Mutations in a helical minibinder against the nucleoid-associated protein RVIR1_04930

A methionine lay at the heart of the binding site on the nucleoid-associated protein RVIR1_04930, offering a flexible, nonpolar side chain on a helical surface rich in leucine and glutamine. Every structure, gain, loss and tie described here was computed rather than measured.

Target sequence: MKVDLNNLLKQAQDMQSKMQSAQEELAKIVVTGETGGGLVKIDMDGRHTAKSMWLDPSLLKAILDPILLEETKKIIEELTIGAFNNALQKIEKASRQKLTDLTAQIQTKFTDSAIES

Starting minibinder, 92 residues: SKLLREALKPAARGLRNFAGFAPSKDYVELSSPILEIFANILDAELGDSDDEDDKKARRLTKDALDDLKDAKKSGEFDLEAFKAKLKAIEEV

Backbone model:
């Protein structure tokens, strides 16, 4: 079996470049996580940094009622956690899709390079 | 040979730079076949080499591959330790 080492080096360098480009694309992604049909929205980037949050003002109306305050607080807390988790799921889906595409490309190229005679 | 070690470095660098941008299970699945291919080529081409850098490259690559195999069996993956092993490979 003969390995073409110059071609292997070129394929390894190409893989490094493609992975770096994919990482840069993923880092720039901004997603919006939502719950409650949009009552809470959180923007998060691909480095998992939360960038902004929006609460529908309707969630705040009951906070002025002392009887409903604790229940309203719990609802806001639960919707906020849900929006965070929804944003994380969107980022993980994008990462998984990019990784699946890379895996198919990289495995085929390295196998072909390793077997060349 | 020196050319094979030079091909190993950008492969390790690419894997290390991408680390942390996908769930660990998916990253292990990407990394495993790549490192396995290099480990097999290193064994076939450098198996009898007396060169200390060749021996080191083979050992480091096998060690990193073993981490991935262990992660597949246990379901636990130490990403920072794996990245450190990739960096060691880059520096051979």
């Amino acid at each position: 079996m003969k390995v073409d080492l110059n071609n292997l080096l070129k394929q390894a360098q190409d893989m490094q470049s493609k992975m770096q480009s994919a990482q840069e694309e993923l880092a720039k992604i901004v997603v919006t996580g939502e719950t409650g049909g949009g009552l809470v929205k959180i923007d998060m980037d691909g480095r998992h940094t939360a960038k902004s949050m929006w609460l529908d003002p309707s969630l705040l109306k009951a906070i002025l009622d002392p009887i409903l305050l604790e229940e309203t607080k719990k609802i806001i807390e639960e919707l906020t956690i849900g929006a965070f988790n929804n944003a994380l799921q969107k980022i993980e889906k994008a990462s998984r899709q990019k990784l699946t595409d890379l895996t198919a490309q990289i495995q085929t190229k390295f196998t072909d390079s390793a077997i060349e005679s | 040979s020196k050319l094979l070690r030079e091909a190993l470095k950008p492969a390790a660098r690419g894997l290390r730079n991408f680390a942390g941008f996908a769930p660990s299970k998916d990253y292990v699945e990407l990394s495993s076949p790549i490192l396995e291919i290099f480990a097999n080529i290193l064994d076939a081409e450098l198996g009898d080499s007396d060169d200390e850098d060749d021996k080191k490259a083979r050992r480091l690559t096998k060690d990193a591959l073993d981490d991935l195999k262990d992660a597949k069996k246990s379901g636990e993956f130490d990403l920072e330790a794996f990245k450190a092993k990739l960096k060691a490979i880059e520096e051979v």

That methionine, target Met19, touched Leu15 and Phe18 of the binder's first helix, which ran along the target from Leu5 to Leu26. The binder's following loop placed Phe21 against target Gln23 and Leu26. Its second helix followed the target from Arg96 to Phe110 and reached back to target Val3. Each mutant was compared with its parent, the best design up to that point.

1. The short version for E6V, F21H and D26E: binding was predicted to be worse. Binder Phe21 had rested on target Gln23, Leu26, Ala27 and Arg47, binder Asp26 had formed a salt bridge with target Arg96, and binder Glu6 had only grazed target Leu9. The more polar histidine may have suited the loop's contacts less well, but no reliable pose emerged to show this.

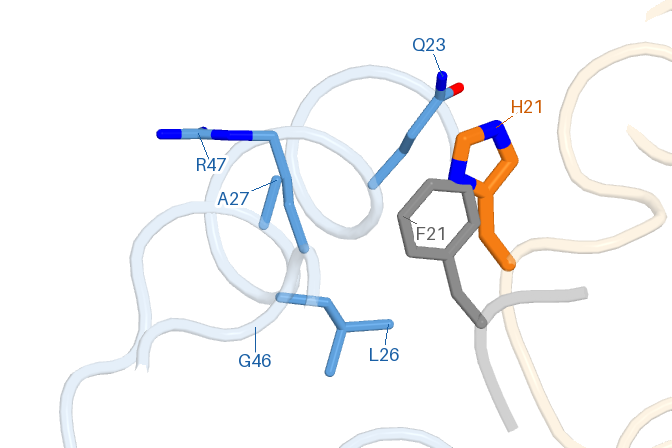
F21H is shown with the old side chain gray, the new one orange, and target Gln23, Leu26, Ala27, Gly46 and Arg47 blue. In every panel, a dashed line is a polar contact in that particular model; only those that persist from model to model count as bonds in the text.

2. In the A7E, A11K and F18A mutant, predicted recognition of the target was intact, and the parent was kept. Binder Ala18 gave up the ring's broad packing around target Met19, and binder Glu7 only brushed target Leu9. The pose shifted, however: binder Lys11 hydrogen-bonded to target Gln13, while binder Phe21 and Tyr27 settled on target Met19, perhaps offsetting the losses.

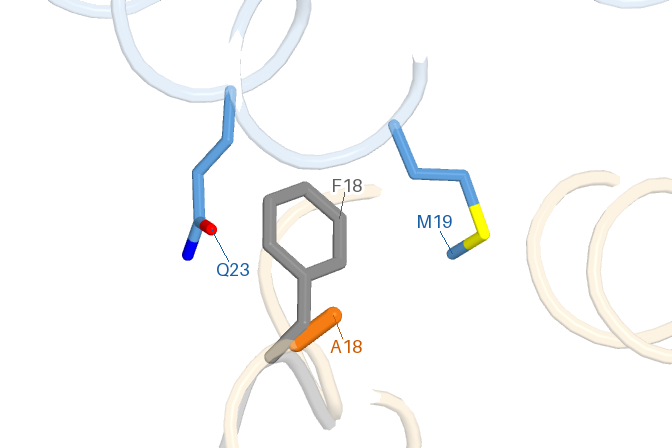
F18A appears beside target Met19 and Gln23, with the old binder laid onto the new pose.

3. Put simply, L3M, G14W and N17Y were predicted to make the binder stick far less tightly. Binder Leu3 had lain on target Leu5 and Asn6, while binder Gly14 and Asn17 had skimmed the stretch around target Gln16, Met19 and Gln23. Two large rings may have crowded the facing helices apart, although the mutant could not be placed with confidence.

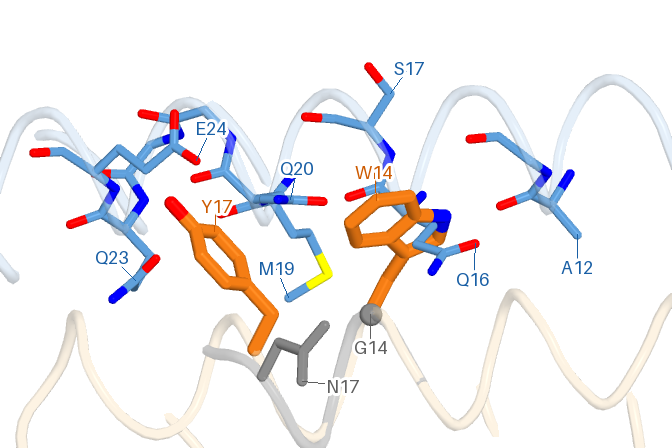
G14W and N17Y, laid onto the parent's pose, face target residues including Gln16, Met19, Gln20 and Gln23.

4. In terms of computed binding, A7S, R13Q and I34R left the binder far inferior to the parent. Binder Ile34 had sat between target Met15 and Ile106, where a charge would probably be costly to bury. The other mutations altered residues touching target Leu8, Leu9 and Gln16, and without a dependable pose their share was unknown.

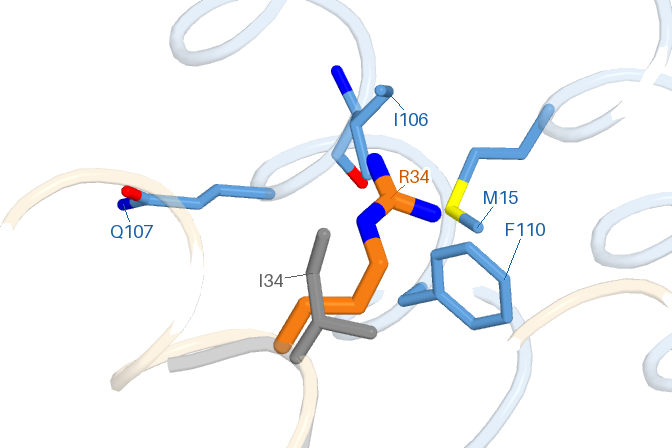
I34R, laid onto the parent's pose, appears with target Met15, Ile106, Gln107 and Phe110.

5. It seemed from the prediction that R13H, L15W and F21Q were highly unfavorable to binding. Binder Arg13 had leaned on target Gln16, and binder Leu15 on target Met19. Tryptophan may have been too bulky there, and glutamine lacked the ring that had covered target Leu26. The mutant's own contacts remained uncertain.

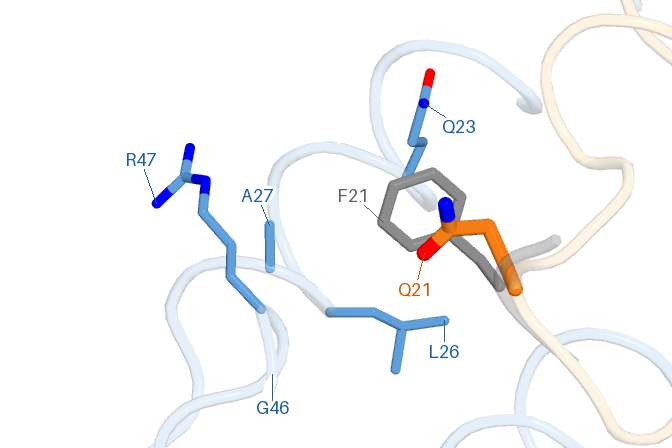
F21Q is drawn with target Gln23, Leu26, Ala27, Gly46 and Arg47.

6. The P10V, F21D and L30Y mutant was compared with the parent, and its predicted binding was judged worse. Binder Pro10 had met target Ala12, Gln13 and Gln16, and binder Leu30 had met target Leu99 and Thr103. A charge replacing the loop's phenylalanine was a plausible cause, but with no trustworthy pose, valine and tyrosine could be neither blamed nor cleared.

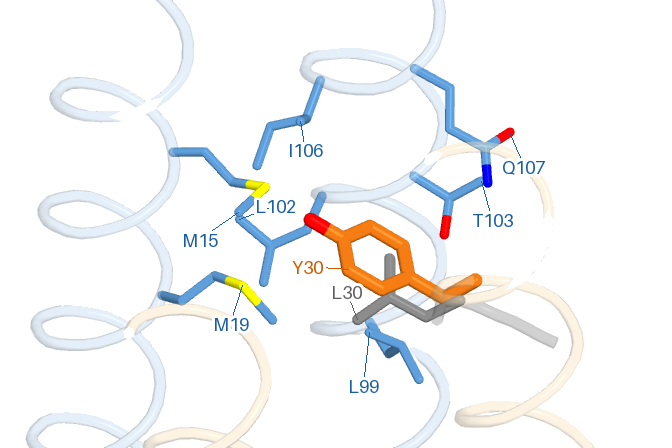
L30Y is shown among target residues including Met19, Leu99, Leu102, Thr103 and Ile106.

7. The short version for L3V, F21H and I34T: much worse predicted binding. Each mutation reduced nonpolar surface, opposite target Leu5, Leu26 and Ile106 respectively. No convincing complex was found, possibly because packing had thinned on both binder helices and the loop at once.

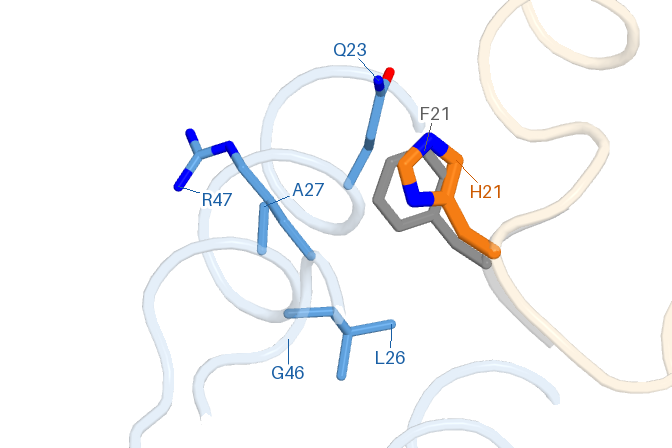
F21H appears near target Gln23, Leu26, Ala27, Gly46 and Arg47.

8. In the A7S, A11G and E45V mutant, modelled recognition was poorer. The binder slid, so that its Ser7 left target Leu8 and Leu9 for a backbone hydrogen bond with target Gln16, which binder Gly11 also grazed. Binder Val45 reached target Leu5, but binder Leu3 and Leu4 lost it. Serine and glycine favor helices less than alanine does, which may have contributed.

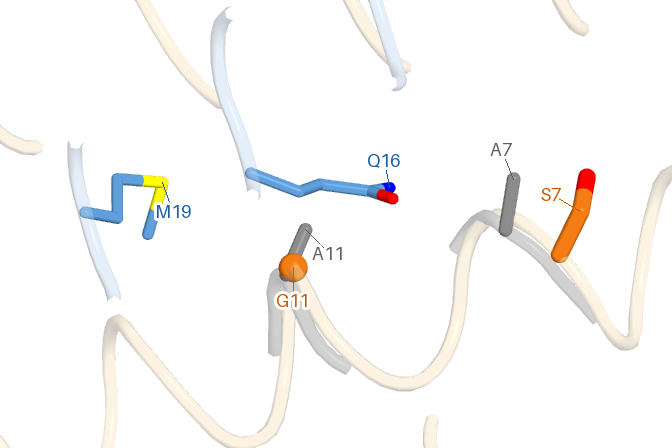
A7S and A11G face target Gln16 and Met19, with the old binder laid onto the new pose.

9. Put simply, E45W alone was expected to make the binder stick less tightly. Binder Glu45 had touched target Val3 at the edge of the site, and the tryptophan mutant had no well-defined placement. A nonpolar neighbor was apparently not enough to accommodate so large a ring.

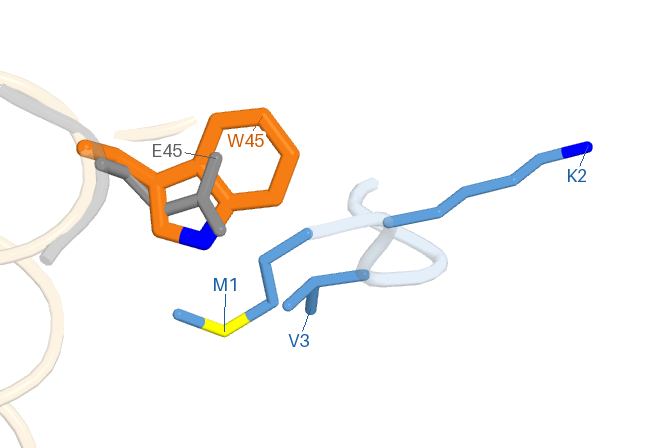
E45W is shown beside target Met1, Lys2 and Val3.

10. In terms of predicted binding, D26P put the binder on par with the parent, and it was not retained. Binder Pro26 still lay against target Leu99 but lost the salt bridge to target Arg96, suggesting that this ion pair added little net benefit. Proline is often tolerated near the start of a helix, where this one sat.

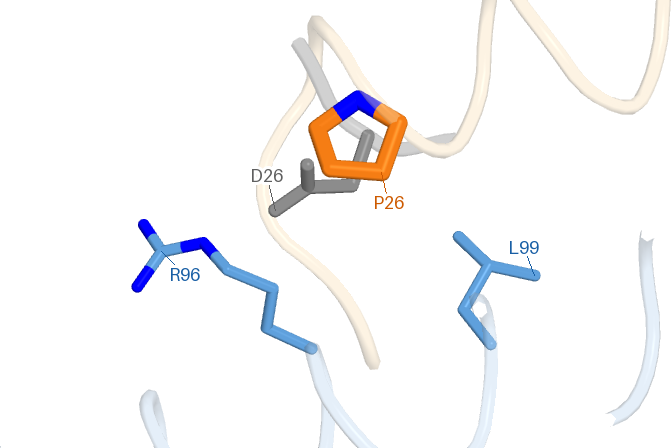
D26P is drawn with target Arg96 and Leu99.

11. It seemed that L4F, A7G and P33I were unfavorable to modelled binding. Binder Leu4 and Ala7 had covered target Leu5, Leu8 and Leu9, and binder Pro33 had touched target Gln107. Glycine may have loosened the first helix, or the larger residues may have fitted poorly. The pose was too uncertain to decide.

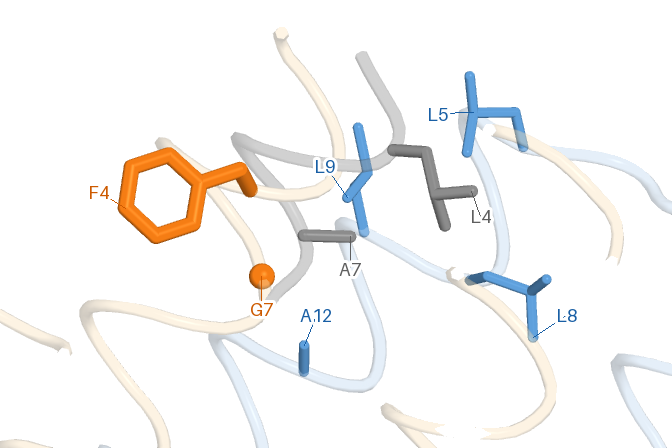
A7G and L4F appear with target Leu5, Leu8, Leu9 and Ala12.

12. The A11F, F21H and E45V mutant was weighed against the parent, and its computed binding was judged far worse. Binder Ala11 had lightly touched target Ala12 and Met15, perhaps leaving too little room for a rigid ring. The residues facing target Leu26 and Val3 changed too, and no credible pose distinguished these effects.

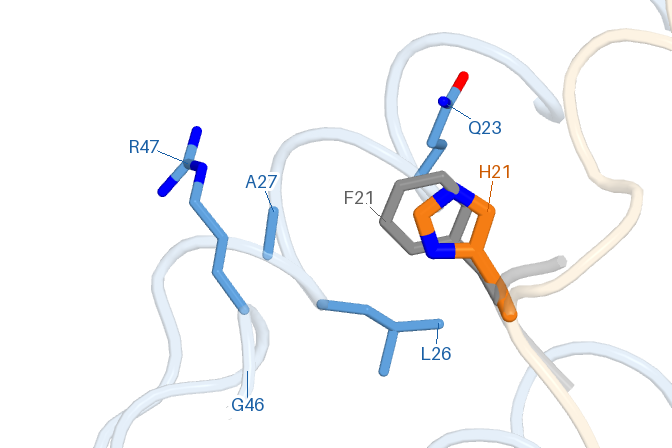
F21H is shown alongside target Gln23, Leu26, Ala27, Gly46 and Arg47.

13. The short version for L3W, F21S and E45M: far weaker expected binding. Serine was probably too small to span target Gln23, Leu26 and Ala27 as binder Phe21 had. Tryptophan added bulk near target Leu5, and methionine removed a charge near target Val3. Where the mutant would sit was unresolved.

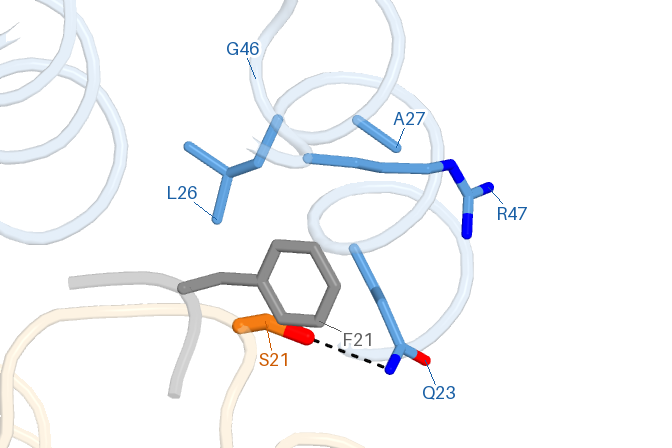
F21S appears with target Gln23, Leu26, Ala27, Gly46 and Arg47.

14. In the E6K, L30F and P33A mutant, predicted recognition was better, and it became the parent. Binder Leu30 had reached only target Leu99 and Thr103, whereas phenylalanine also reached target Met19, Leu102 and Ile106, bridging two helices. Binder Lys6 and Ala33 made only glancing contact. Elsewhere, binder Phe38 gained target Met15, while binder Phe18 lost target Leu26 and Leu102. Better filling of a nonpolar hollow was the likeliest explanation, though L30F was never tested alone.

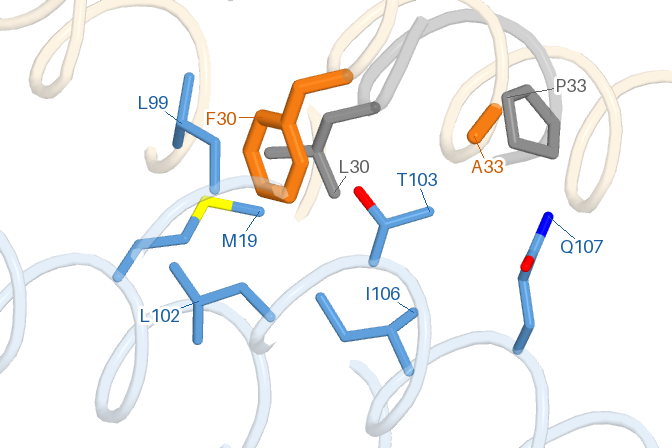
L30F and P33A are shown with target Met19, Leu99, Leu102, Thr103, Ile106 and Gln107.

15. Put simply, A7Y, A11I and L15F gave a far looser predicted grip. Binder Ile11 packed against target Ala12 and Met15, and binder Phe15 kept target Met19. However, binder Tyr7 lost target Leu8, binder Leu3 left target Leu5 and Asn6, and binder Pro10 left target Ala12. The added bulk may have levered the start of the helix away.

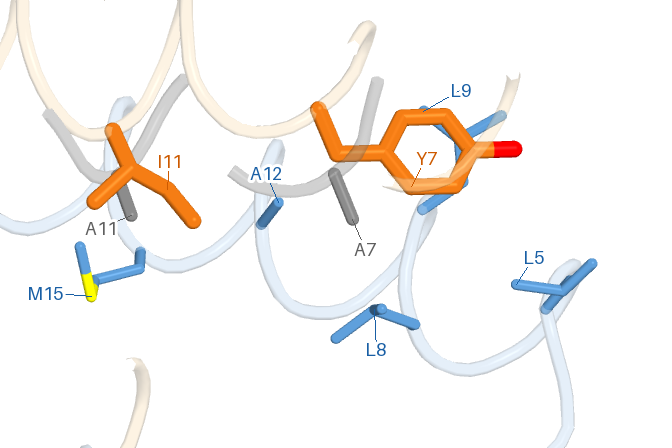
A7Y and A11I face target Leu5, Leu8, Leu9, Ala12 and Met15.

16. In terms of modelled binding, A11M, A22G and A64L made the binder superior to the parent, and all were carried forward. Their own contacts did not explain this: binder Met11 skimmed target Ala12 and Met19, binder Gly22 eased off target Leu99, and binder Leu64, in the third helix, made no lasting contact. Glycine may have let the loop resettle, since binder Phe21 gained packing against target Ala22 and Leu26 while losing its backbone hydrogen bond to target Ser95. Binder Phe18 also regained target Leu102.

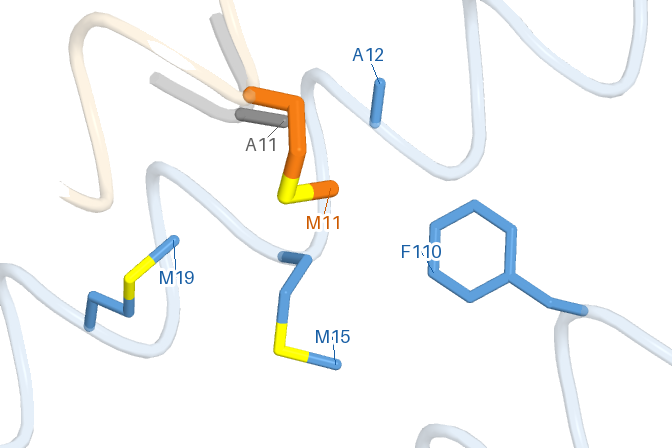
A11M is drawn with target Ala12, Met15, Met19 and Phe110.

17. It seemed that P10I was favorable to predicted binding, and this mutant became the parent. Binder Pro10 had by then been lying on target Leu9, Ala12 and Gln13, whereas isoleucine lay on target Ala12, Gln13 and Gln16. The gain belonged to this mutation alone. It may have come from the branched side chain's fit, or from restoring a helical backbone hydrogen bond that proline cannot donate.

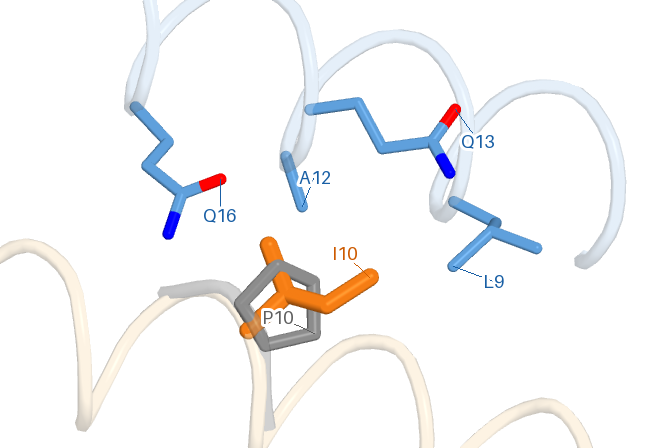
P10I appears beside target Leu9, Ala12, Gln13 and Gln16.

18. The R13N, G14Y and F18A mutant was set against the parent, and its predicted binding was judged far worse. Binder Arg13 and Gly14 had just brushed target Gln16, while binder Phe18 had engaged target Met19, Gln23, Leu99 and Leu102. No reliable pose remained. Because F18A had been tolerated in mutant 2, crowding by tyrosine or a lack of compensating contacts may have made the difference.

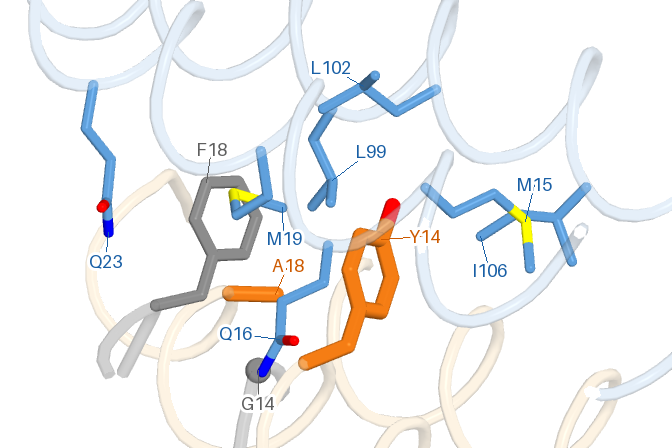
G14Y and F18A are shown among target residues including Gln16, Met19, Gln23, Leu99 and Leu102.

19. The short version for L3K: likely no change in computed binding, so the parent stayed. Binder Lys3 kept leucine's contacts with target Leu5 and Asn6 and added a hydrogen bond to the latter. Its long carbon chain probably stood in for leucine, while an exposed hydrogen bond, competing with water, may have been worth little.

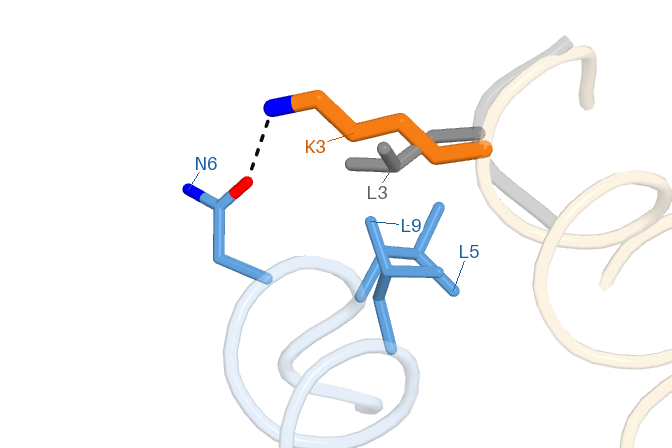
L3K is drawn with target Leu5, Asn6 and Leu9.

The best design overall was mutant 17, carrying E6K, P10I, A11M, A22G, L30F, P33A and A64L. Its predicted binding was far better than that of the starting design, and its interface was modelled with confidence.

Final sequence: SKLLRKALKIMARGLRNFAGFGPSKDYVEFSSAILEIFANILDAELGDSDDEDDKKARRLTKDLLDDLKDAKKSGEFDLEAFKAKLKAIEEV

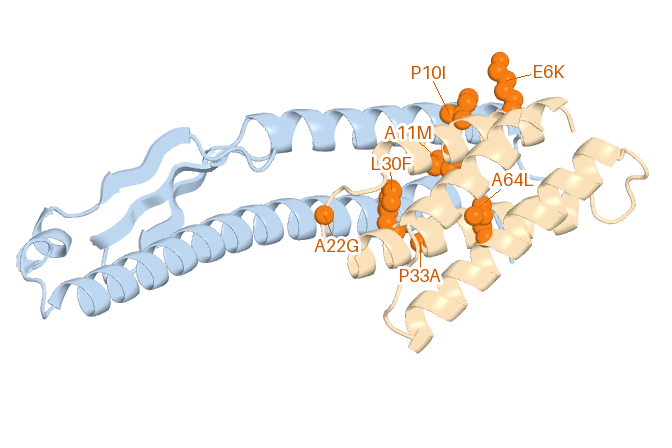
The whole final complex shows the target in pale blue and the binder in pale orange, with side chains that differ from the start as orange spheres.

The predictions favored a continuous nonpolar face with an aromatic center. Binder Phe18 and Phe30 both bridged target Met19 to Leu99 and Leu102, while binder Phe21 covered target Ala22, Leu26 and Leu99. Every mutant that replaced binder Phe21 fared worse, though each carried other mutations. Along the binder's first helix, isoleucine was preferred to proline at position 10, Ala7 fitted against target Leu8 and Leu9, and a flexible methionine was accommodated at 11. Along its second, Ile34, Ile37, Phe38 and Ile41 extended the face across target Ile106, Phe110, Leu8 and Val3.

Polar contacts at binder positions 3 and 26 made little predicted difference. The predictions argued against tryptophan at binder position 45 and, less certainly because the mutations came in groups, against large rings at 7, 11 and 14, glycine at 7 and 11, and polar or charged side chains at 21 and 34.